Client: The target is a putative transcriptional regulator from Frankia: MRAKSAVGDEGGPSGDGPNGVVGLNGVVGPIGGGPADTRAAAVLAVRDDATCRVREILDRVGDKWTLTVVSELGRGSQRFTELRRAVPGISQRMLTATLRGLERDGLVRRTVHPVVPPRVDYELTELGRTLLDTAWALMSWALEHMDQIDVARQEYDGR

The starting nanobody, numbered sequentially, is: QVQLVESGGGVVQAGGSLRLSCAASGSGVFIYNVAWYRQAPGNVRRLVAAIKLTSGKTNYEDSVRGRFTISRDNAENTVSLQMNSLKPEDTAIYYCNVKVLDLSSGSVDESWGQGTQVTVSS

Backbone model:
Amino acid sequence: MRAKSAVGDEGGPSGDGPNGVVGLNGVVGPIGGGPADTRAAAVLAVRDDATCRVREILDRVGDKWTLTVVSELGRGSQRFTELRRAVPGISQRMLTATLRGLERDGLVRRTVHPVVPPRVDYELTELGRTLLDTAWALMSWALEHMDQIDVARQEYDGR
Amino acid sequence: QVQLVESGGGVVQAGGSLRLSCAASGSGVFIYNVAWYRQAPGNVRRLVAAIKLTSGKTNYEDSVRGRFTISRDNAENTVSLQMNSLKPEDTAIYYCNVKVLDLSSGSVDESWGQGTQVTVSS
Repeated sequence: MRAKSAVGDEGGPSGDGPNGVVGLNGVVGPIGGGPADTRAAAVLAVRDDATCRVREILDRVGDKWTLTVVSELGRGSQRFTELRRAVPGISQRMLTATLRGLERDGLVRRTVHPVVPPRVDYELTELGRTLLDTAWALMSWALEHMDQIDVARQEYDGR
Repeated sequence: QVQLVESGGGVVQAGGSLRLSCAASGSGVFIYNVAWYRQAPGNVRRLVAAIKLTSGKTNYEDSVRGRFTISRDNAENTVSLQMNSLKPEDTAIYYCNVKVLDLSSGSVDESWGQGTQVTVSS
């Protein structure tokens, strides 16, 4: 079993932009620290690269541009310019980076139609649709509980 | 930003029925609550019925409970108000109201329809 060496030199932490992938070192999954349970340790240390990839997906769900673009593609296939118009405030650079990341993860399909001039369409894959449903469930939870959370915050802050 | 289309108003005799519809759409928003309000001449606008799209929970003004039903049509992405056993005091302009989460800013907002007249004659 490989020890999780996420405590390596974390030099130069500046530059962790909101869209950067920040590793959730040792946060994903239960950290028992149970030193002698070999079977449990093997399960918790499934694969370091698989754990890193799950963190990347979790970070993507928390990104506002990703959520907005995925939500718009839930309405159907769209061209780049249609998406940019539908997502106020997104720059061309940000939309390009967002779509590229989504395509790389298999959440979005990019199709180039052989016409003149070429037409490029973006659409959710089946996997992308499941991410949209999951994100909507999380947003729904947040919206349903914001008043309760606000009350709790006020009580905490008033102590 | 949010486009609201109301339909279904009109004139009906007491004891009759009408069905109002509200279709709401918009880019970059998550619509999470739809409500119907009404305003009779000389009165303030008052809640009639609401549905939270997150939970399906409904809420009704006491005077319409049991006669009016707010419901969601997921296939058509609309919210309807079925109004049965209509009375002359139900005569009002009925307004659709939606609450939205702007996905890019994280802010919540609301939008109103233009209103549709419902007239119940005795």

Consultant: All structures and binding changes here come from a model's prediction for each variant, not from measurement.

Client: Does the binder attach better after p.Thr54Gly + p.Asp102Pro? Its Thr54, in CDR2, rests on target Ser140, while Asp102, in CDR3, has no steady partner.

Consultant: No, it is predicted to attach less well than the starting design, which stays the template. No reliable placement emerges. Glycine loosens a backbone and proline constrains it, so either mutation could disturb its loop.

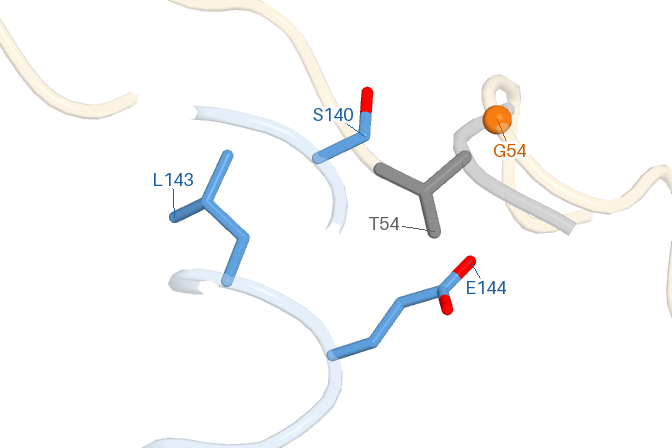
Position 54 with p.Thr54Gly, overlaid on the template's pose near target Ser140, Leu143 and Glu144, with the old side chain gray, the new residue orange and the target blue. Dashes in these pictures mark polar contacts in a single prediction; a bond that most other predictions lack is treated as absent in the text.

Client: Is p.Phe30Tyr + p.Leu103Phe worth pursuing? Phe30, in CDR1, touches target Met139 and Leu143, and Leu103, in CDR3, touches target Thr68 and Met139.

Consultant: No, predicted binding is worse, and the docking is uncertain. Both side chains grow beside target Met139, so crowding is possible, though this pair alone cannot assign blame.

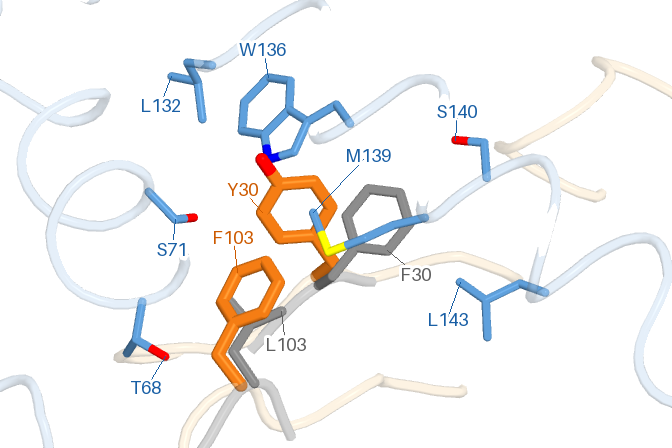
The p.Phe30Tyr + p.Leu103Phe variant overlaid on the template's pose, near target Thr68, Met139 and Leu143.

Client: How does p.Leu103Ile + p.Ser104Arg affect the favourability of binding? Leu103 has those same partners, and Ser104 only grazes target Lys64, Trp65, Thr68 and Pro88.

Consultant: It is essentially unaffected in the model, so the template stays. Ile103 meets target Leu67 instead, and binder Leu101 picks up target Met139. Arg104 lies along target Lys64 and Trp65 and hydrogen-bonds to the Pro88 backbone. Gains and losses may cancel.

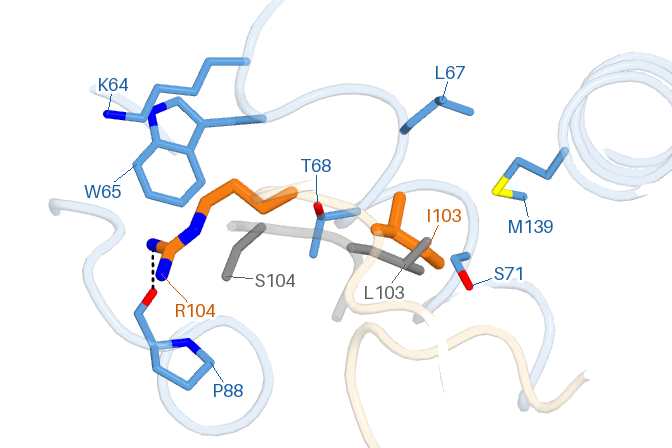
The p.Leu103Ile + p.Ser104Arg sites with target Lys64, Trp65, Leu67 and Pro88.

Client: Where does p.Phe30Tyr alone land relative to the template, whose Phe30 touches target Met139 and Leu143?

Consultant: On par in predicted binding, and it is not kept. Tyr30 holds target Leu143, trades Met139 for Trp136 and hydrogen-bonds to Ser140, with no net benefit. Since tyrosine is tolerated, p.Leu103Phe becomes the likelier problem in the earlier pair.

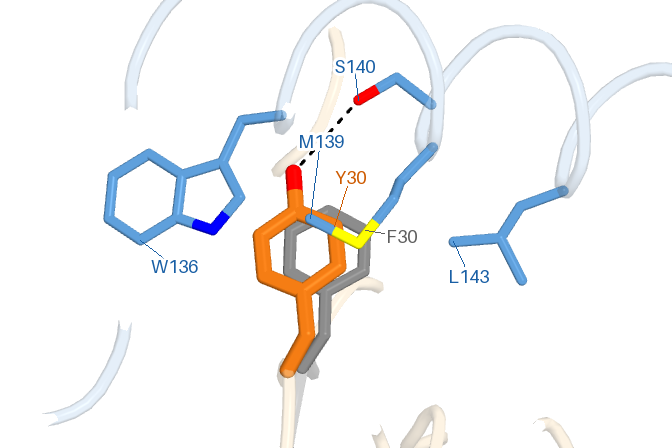
The p.Phe30Tyr site with target Trp136, Met139, Ser140 and Leu143.

Client: Lys52, in CDR2, has no consistent target contact. Is attachment better after p.Lys52Phe?

Consultant: Yes, it is predicted to attach better, and this becomes the template. Phe52 lies against target Glu144, binder Ser55 hydrogen-bonds to that glutamate, and binder Phe30 reaches target Ser140. The ring probably gives the glutamate's carbon chain a firmer surface than a flexible lysine does.

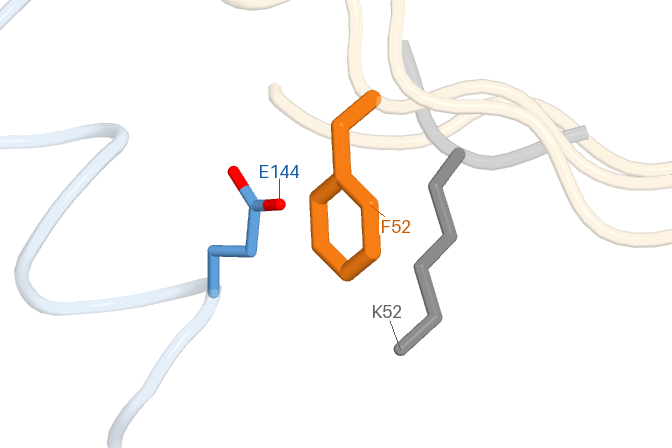
The p.Lys52Phe site with target Glu144.

Client: Is p.Ser104Ile worth pursuing? This CDR3 serine now just brushes target Lys64 and Pro88.

Consultant: Yes, modelled binding is better, and the mutation joins the template. Ile104 nestles against target Lys64, Trp65 and Thr68. A branched hydrophobic side chain likely covers surface that serine is too small and polar to use.

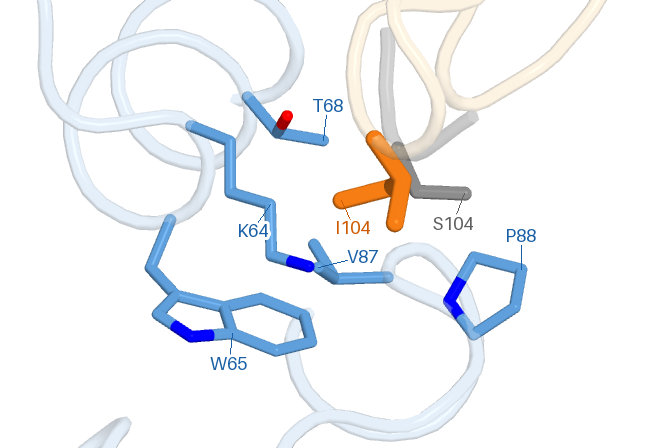
The p.Ser104Ile site with target Lys64, Trp65 and Thr68.

Client: Gly28, in CDR1, hydrogen-bonds through its backbone to target Glu72. What does p.Gly28Ala do to favourability?

Consultant: It goes up in the prediction, so Ala28 is carried forward. The backbone bond remains, and binder Ser27 gains a hydrogen bond to target Arg75, although Ile104 lets go of target Lys64. Alanine may steady the loop while adding little bulk.

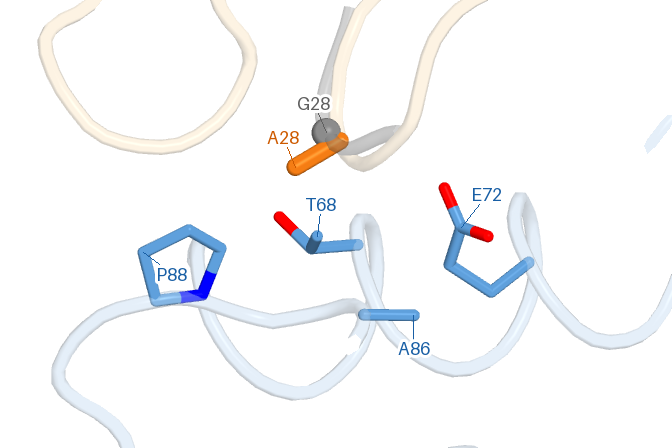
The p.Gly28Ala site with target Thr68, Glu72, Ala86 and Pro88.

Client: Where does p.Thr54Gly + p.Ile104Ala land? Thr54 now touches and hydrogen-bonds to target Ser140, and Ile104 sits against target Trp65, Thr68 and Val87.

Consultant: Below the template in predicted binding, so it is dropped. Gly54 hardly reaches target Ser140, and Ala104 offers only a backbone hydrogen bond to target Lys64. Lost hydrophobic coverage at 104 is a plausible cause, but the mutations are not separated.

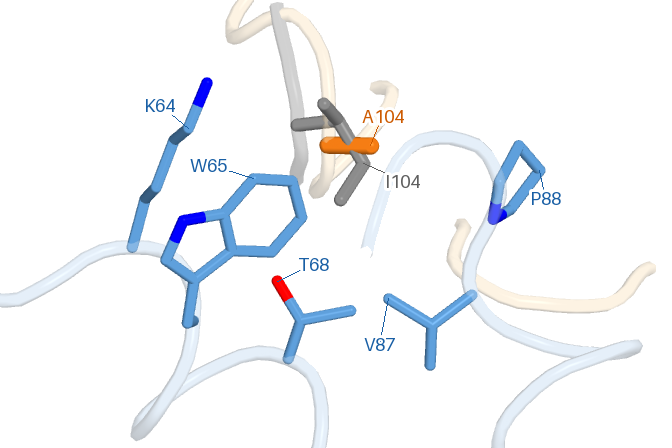
The p.Ile104Ala site with target Lys64, Trp65, Thr68 and Val87.

Client: Phe30 now rests on target Trp136, Met139, Ser140 and Leu143. Does the binder attach better with p.Phe30Met?

Consultant: No, it is predicted to attach far less well, and the template stays. Met30 touches the same residues, but the binder shifts on the target. The contacts alone do not explain so large a loss.

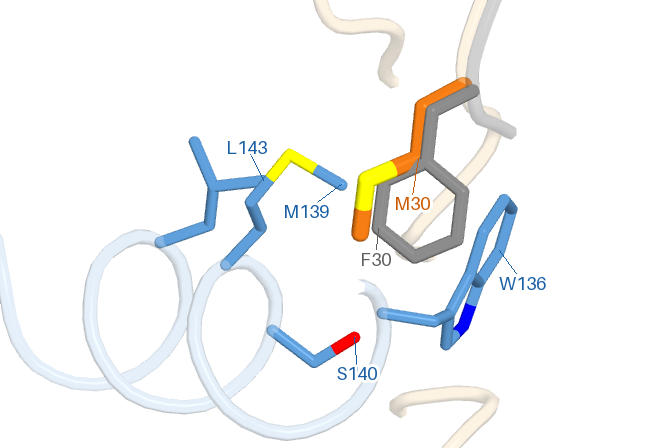
The p.Phe30Met site with target Trp136, Met139, Ser140 and Leu143.

Client: Is p.Val100Phe worth pursuing? Val100, in CDR3, makes no lasting target contact.

Consultant: Not for binding, which is predicted to be about the same, so it is left out. Phe100 finds no partner either, probably lying too far from the target. Binder Ser27 loses its hydrogen bond to target Arg75 at no evident cost.

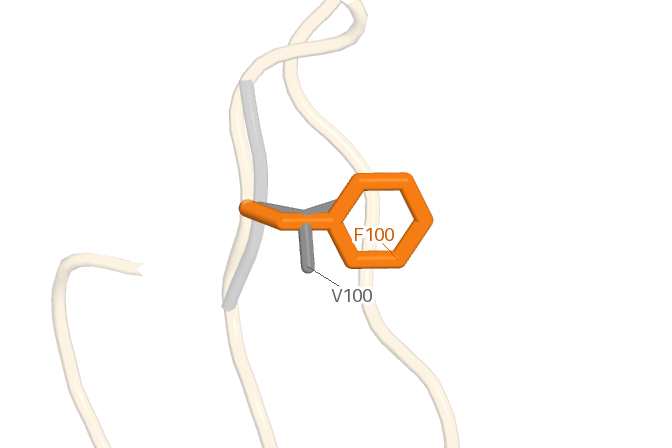
The p.Val100Phe site, with no target residue close enough to draw.

Client: How is favourability affected by p.Phe30Met + p.Thr54Gly? Phe30 still covers the target patch from Trp136 to Leu143, and Thr54 bonds to Ser140 within it.

Consultant: It goes up in the model, and both mutations enter the template. Met30 keeps the ring's partners, Gly54 skims target Ser140 and Glu144, and binder Ser55 adds a backbone hydrogen bond to Glu144. Met30 is far worse with Thr54, so glycine makes the difference in this setting. It may let CDR2 settle closer, allowing methionine to fit.

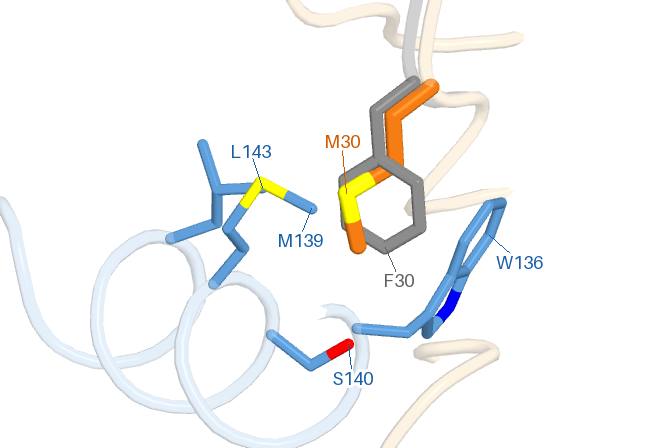
The p.Phe30Met site in the paired variant, with target Trp136, Met139, Ser140 and Leu143.

Client: Ser27, in CDR1, hydrogen-bonds to target Arg75 and touches Ala86. Where does p.Ser27Asn land?

Consultant: Level with the template in predicted binding, so serine stays. Asn27 keeps target Ala86 but loses the Arg75 bond, again suggesting that this bond contributes little by itself.

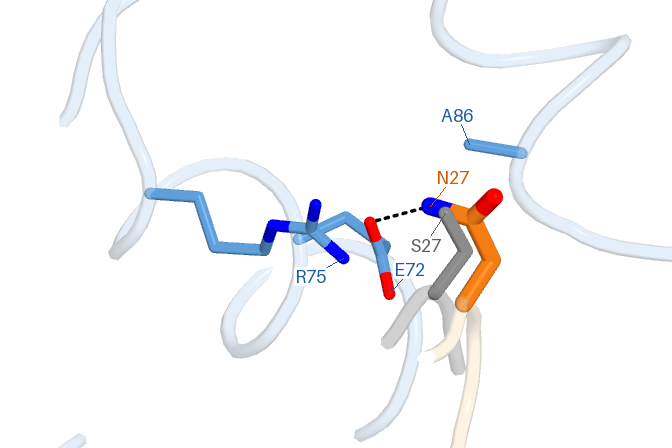
The p.Ser27Asn site with target Glu72, Arg75 and Ala86.

Client: Does p.Tyr32Trp + p.Leu103Ile improve attachment? Tyr32, in CDR1, leans on target Leu143, and Leu103 on target Thr68 and Met139.

Consultant: No, predicted attachment is weaker, and neither is kept. Trp32 still meets target Leu143, while Ile103 keeps Thr68 but exchanges Met139 for Leu67. The larger ring or the altered branching could be responsible. Ile103 also appears in an earlier neutral pair, so it cannot simply be blamed.

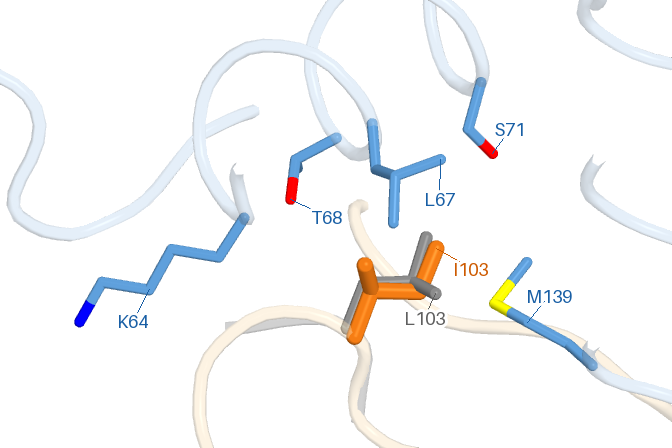
The p.Leu103Ile site with target Leu67, Thr68 and Met139.

Client: Is p.Ala28Gly + p.Met30Phe worth pursuing? Ala28 bonds through its backbone to target Glu72, and Met30 covers target Trp136, Met139, Ser140 and Leu143.

Consultant: No, it is expected to bind worse, so the template stands. Both restored residues keep those partners, but the binder repositions and its Ile104 loses target Val87 and Pro88. That fits the earlier preference for Ala28, although Phe30 may contribute too.

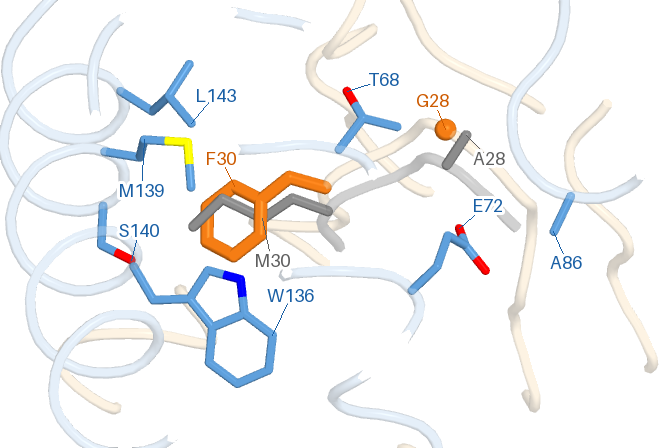
The p.Ala28Gly + p.Met30Phe sites with target Glu72, Trp136, Met139 and Leu143.

Client: What does p.Ala28Leu do to favourability, given that Ala28's contact is the backbone bond to target Glu72?

Consultant: It goes down sharply in the prediction, and alanine stays. Leu28 touches target Thr68, Glu72 and Val87, but the backbone bond disappears. Binder Ser27 loses target Arg75 and Ala86, and binder Ser55 loses its backbone bond to target Glu144. There seems to be room for a methyl group, whereas leucine wedges the loop away.

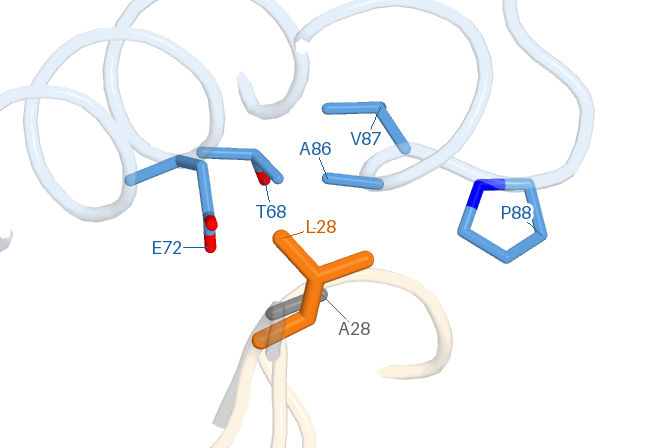
The p.Ala28Leu site with target Thr68, Glu72 and Val87.

Client: Where does p.Leu103Glu land? Leu103 sits against target Thr68 and Met139.

Consultant: Far below the template in predicted binding, so it is discarded. The model finds no dependable arrangement. Burying a negative charge against this largely nonpolar surface is probably costly.

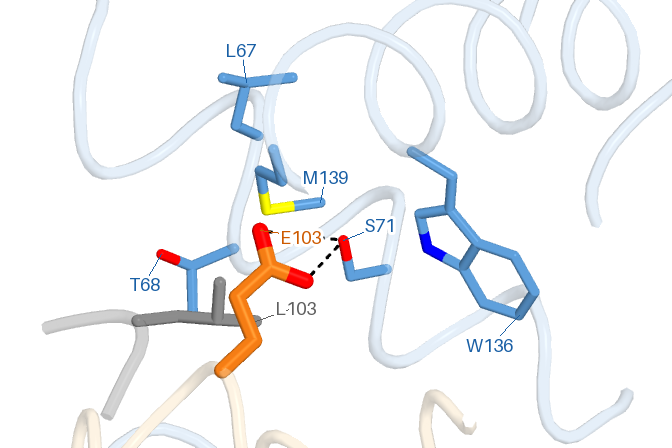
The p.Leu103Glu site with target Leu67, Thr68 and Met139.

Client: Is attachment better after p.Tyr32Gly + p.Phe52Asn? Tyr32 contacts target Leu143, and Phe52 the neighbouring Glu144.

Consultant: No, it is predicted to be much weaker, with no trustworthy docking, and the template is retained. Removing both rings likely strips the support from this stretch of target helix, though their separate shares are unknown.

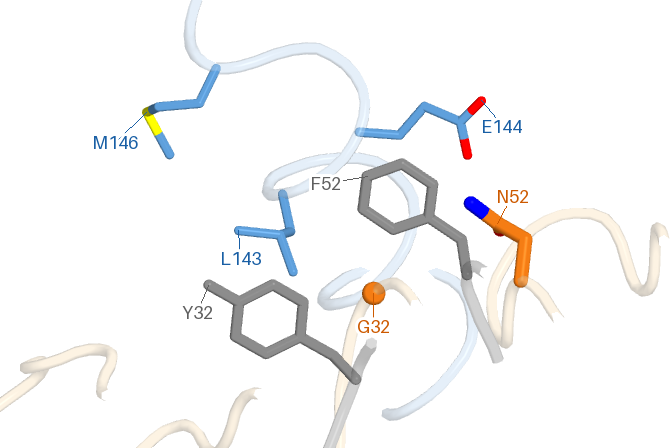
The p.Tyr32Gly + p.Phe52Asn sites with target Leu143, Glu144 and Met146.

Client: Is p.Gly26Leu worth pursuing? Gly26, in CDR1, only brushes target Glu72 and Arg75.

Consultant: No, computed binding is worse, and glycine stays. The Leu26 backbone hydrogen-bonds to target Arg75 while binder Ser27 loses its own bond there. The new side chain finds no partner, and the loop may need glycine's backbone freedom.

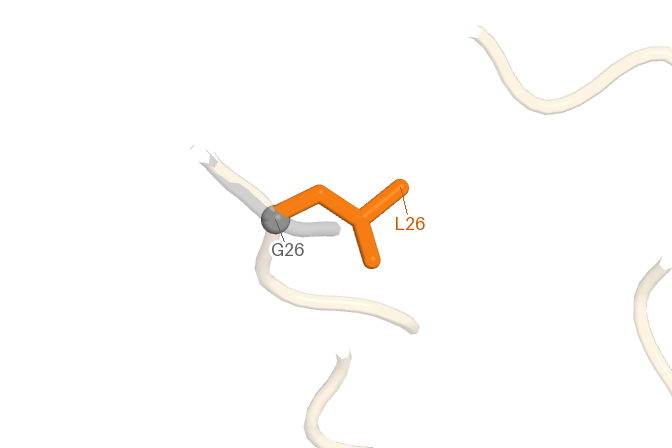
The p.Gly26Leu site, with no target residue close enough to draw.

Client: Which design comes out best overall?

Consultant: The one carrying p.Gly28Ala + p.Phe30Met + p.Lys52Phe + p.Thr54Gly + p.Ser104Ile. It has a confidently modelled interface and is predicted to bind far better than the start: QVQLVESGGGVVQAGGSLRLSCAASGSAVMIYNVAWYRQAPGNVRRLVAAIFLGSGKTNYEDSVRGRFTISRDNAENTVSLQMNSLKPEDTAIYYCNVKVLDLISGSVDESWGQGTQVTVSS

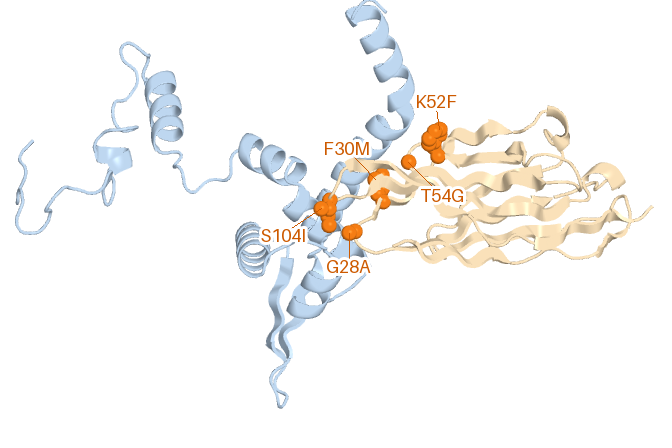
The whole final complex, with the target pale blue, the binder pale orange and the side chains that differ from the start as orange spheres.

Client: What does this target want from a binder?

Consultant: The predictions favor hydrophobic coverage of its helices. Binder Met30 covers target Trp136, Met139, Ser140 and Leu143, but is favored together with Gly54, not Thr54. Binder Tyr32 and Leu101 also meet target Leu143. Beside them, target Glu144 suits an aromatic ring at binder position 52, with hydrogen bonds from Ser55.

In CDR3, they favor medium-sized aliphatic residues: Leu103 against target Thr68 and Met139, and Ile104 against target Trp65, Thr68, Val87 and Pro88. In CDR1, they favor glycine at 26 and alanine at 28, whose backbone bonds to target Glu72. Binder positions 27 and 100 tolerate the substitutions tried.

They argue against bulk at 26 or 28, negative charge and probably an aromatic ring at 103, and removing the rings at 32 and 52 together. Positions 30 and 54 are best judged as a pair.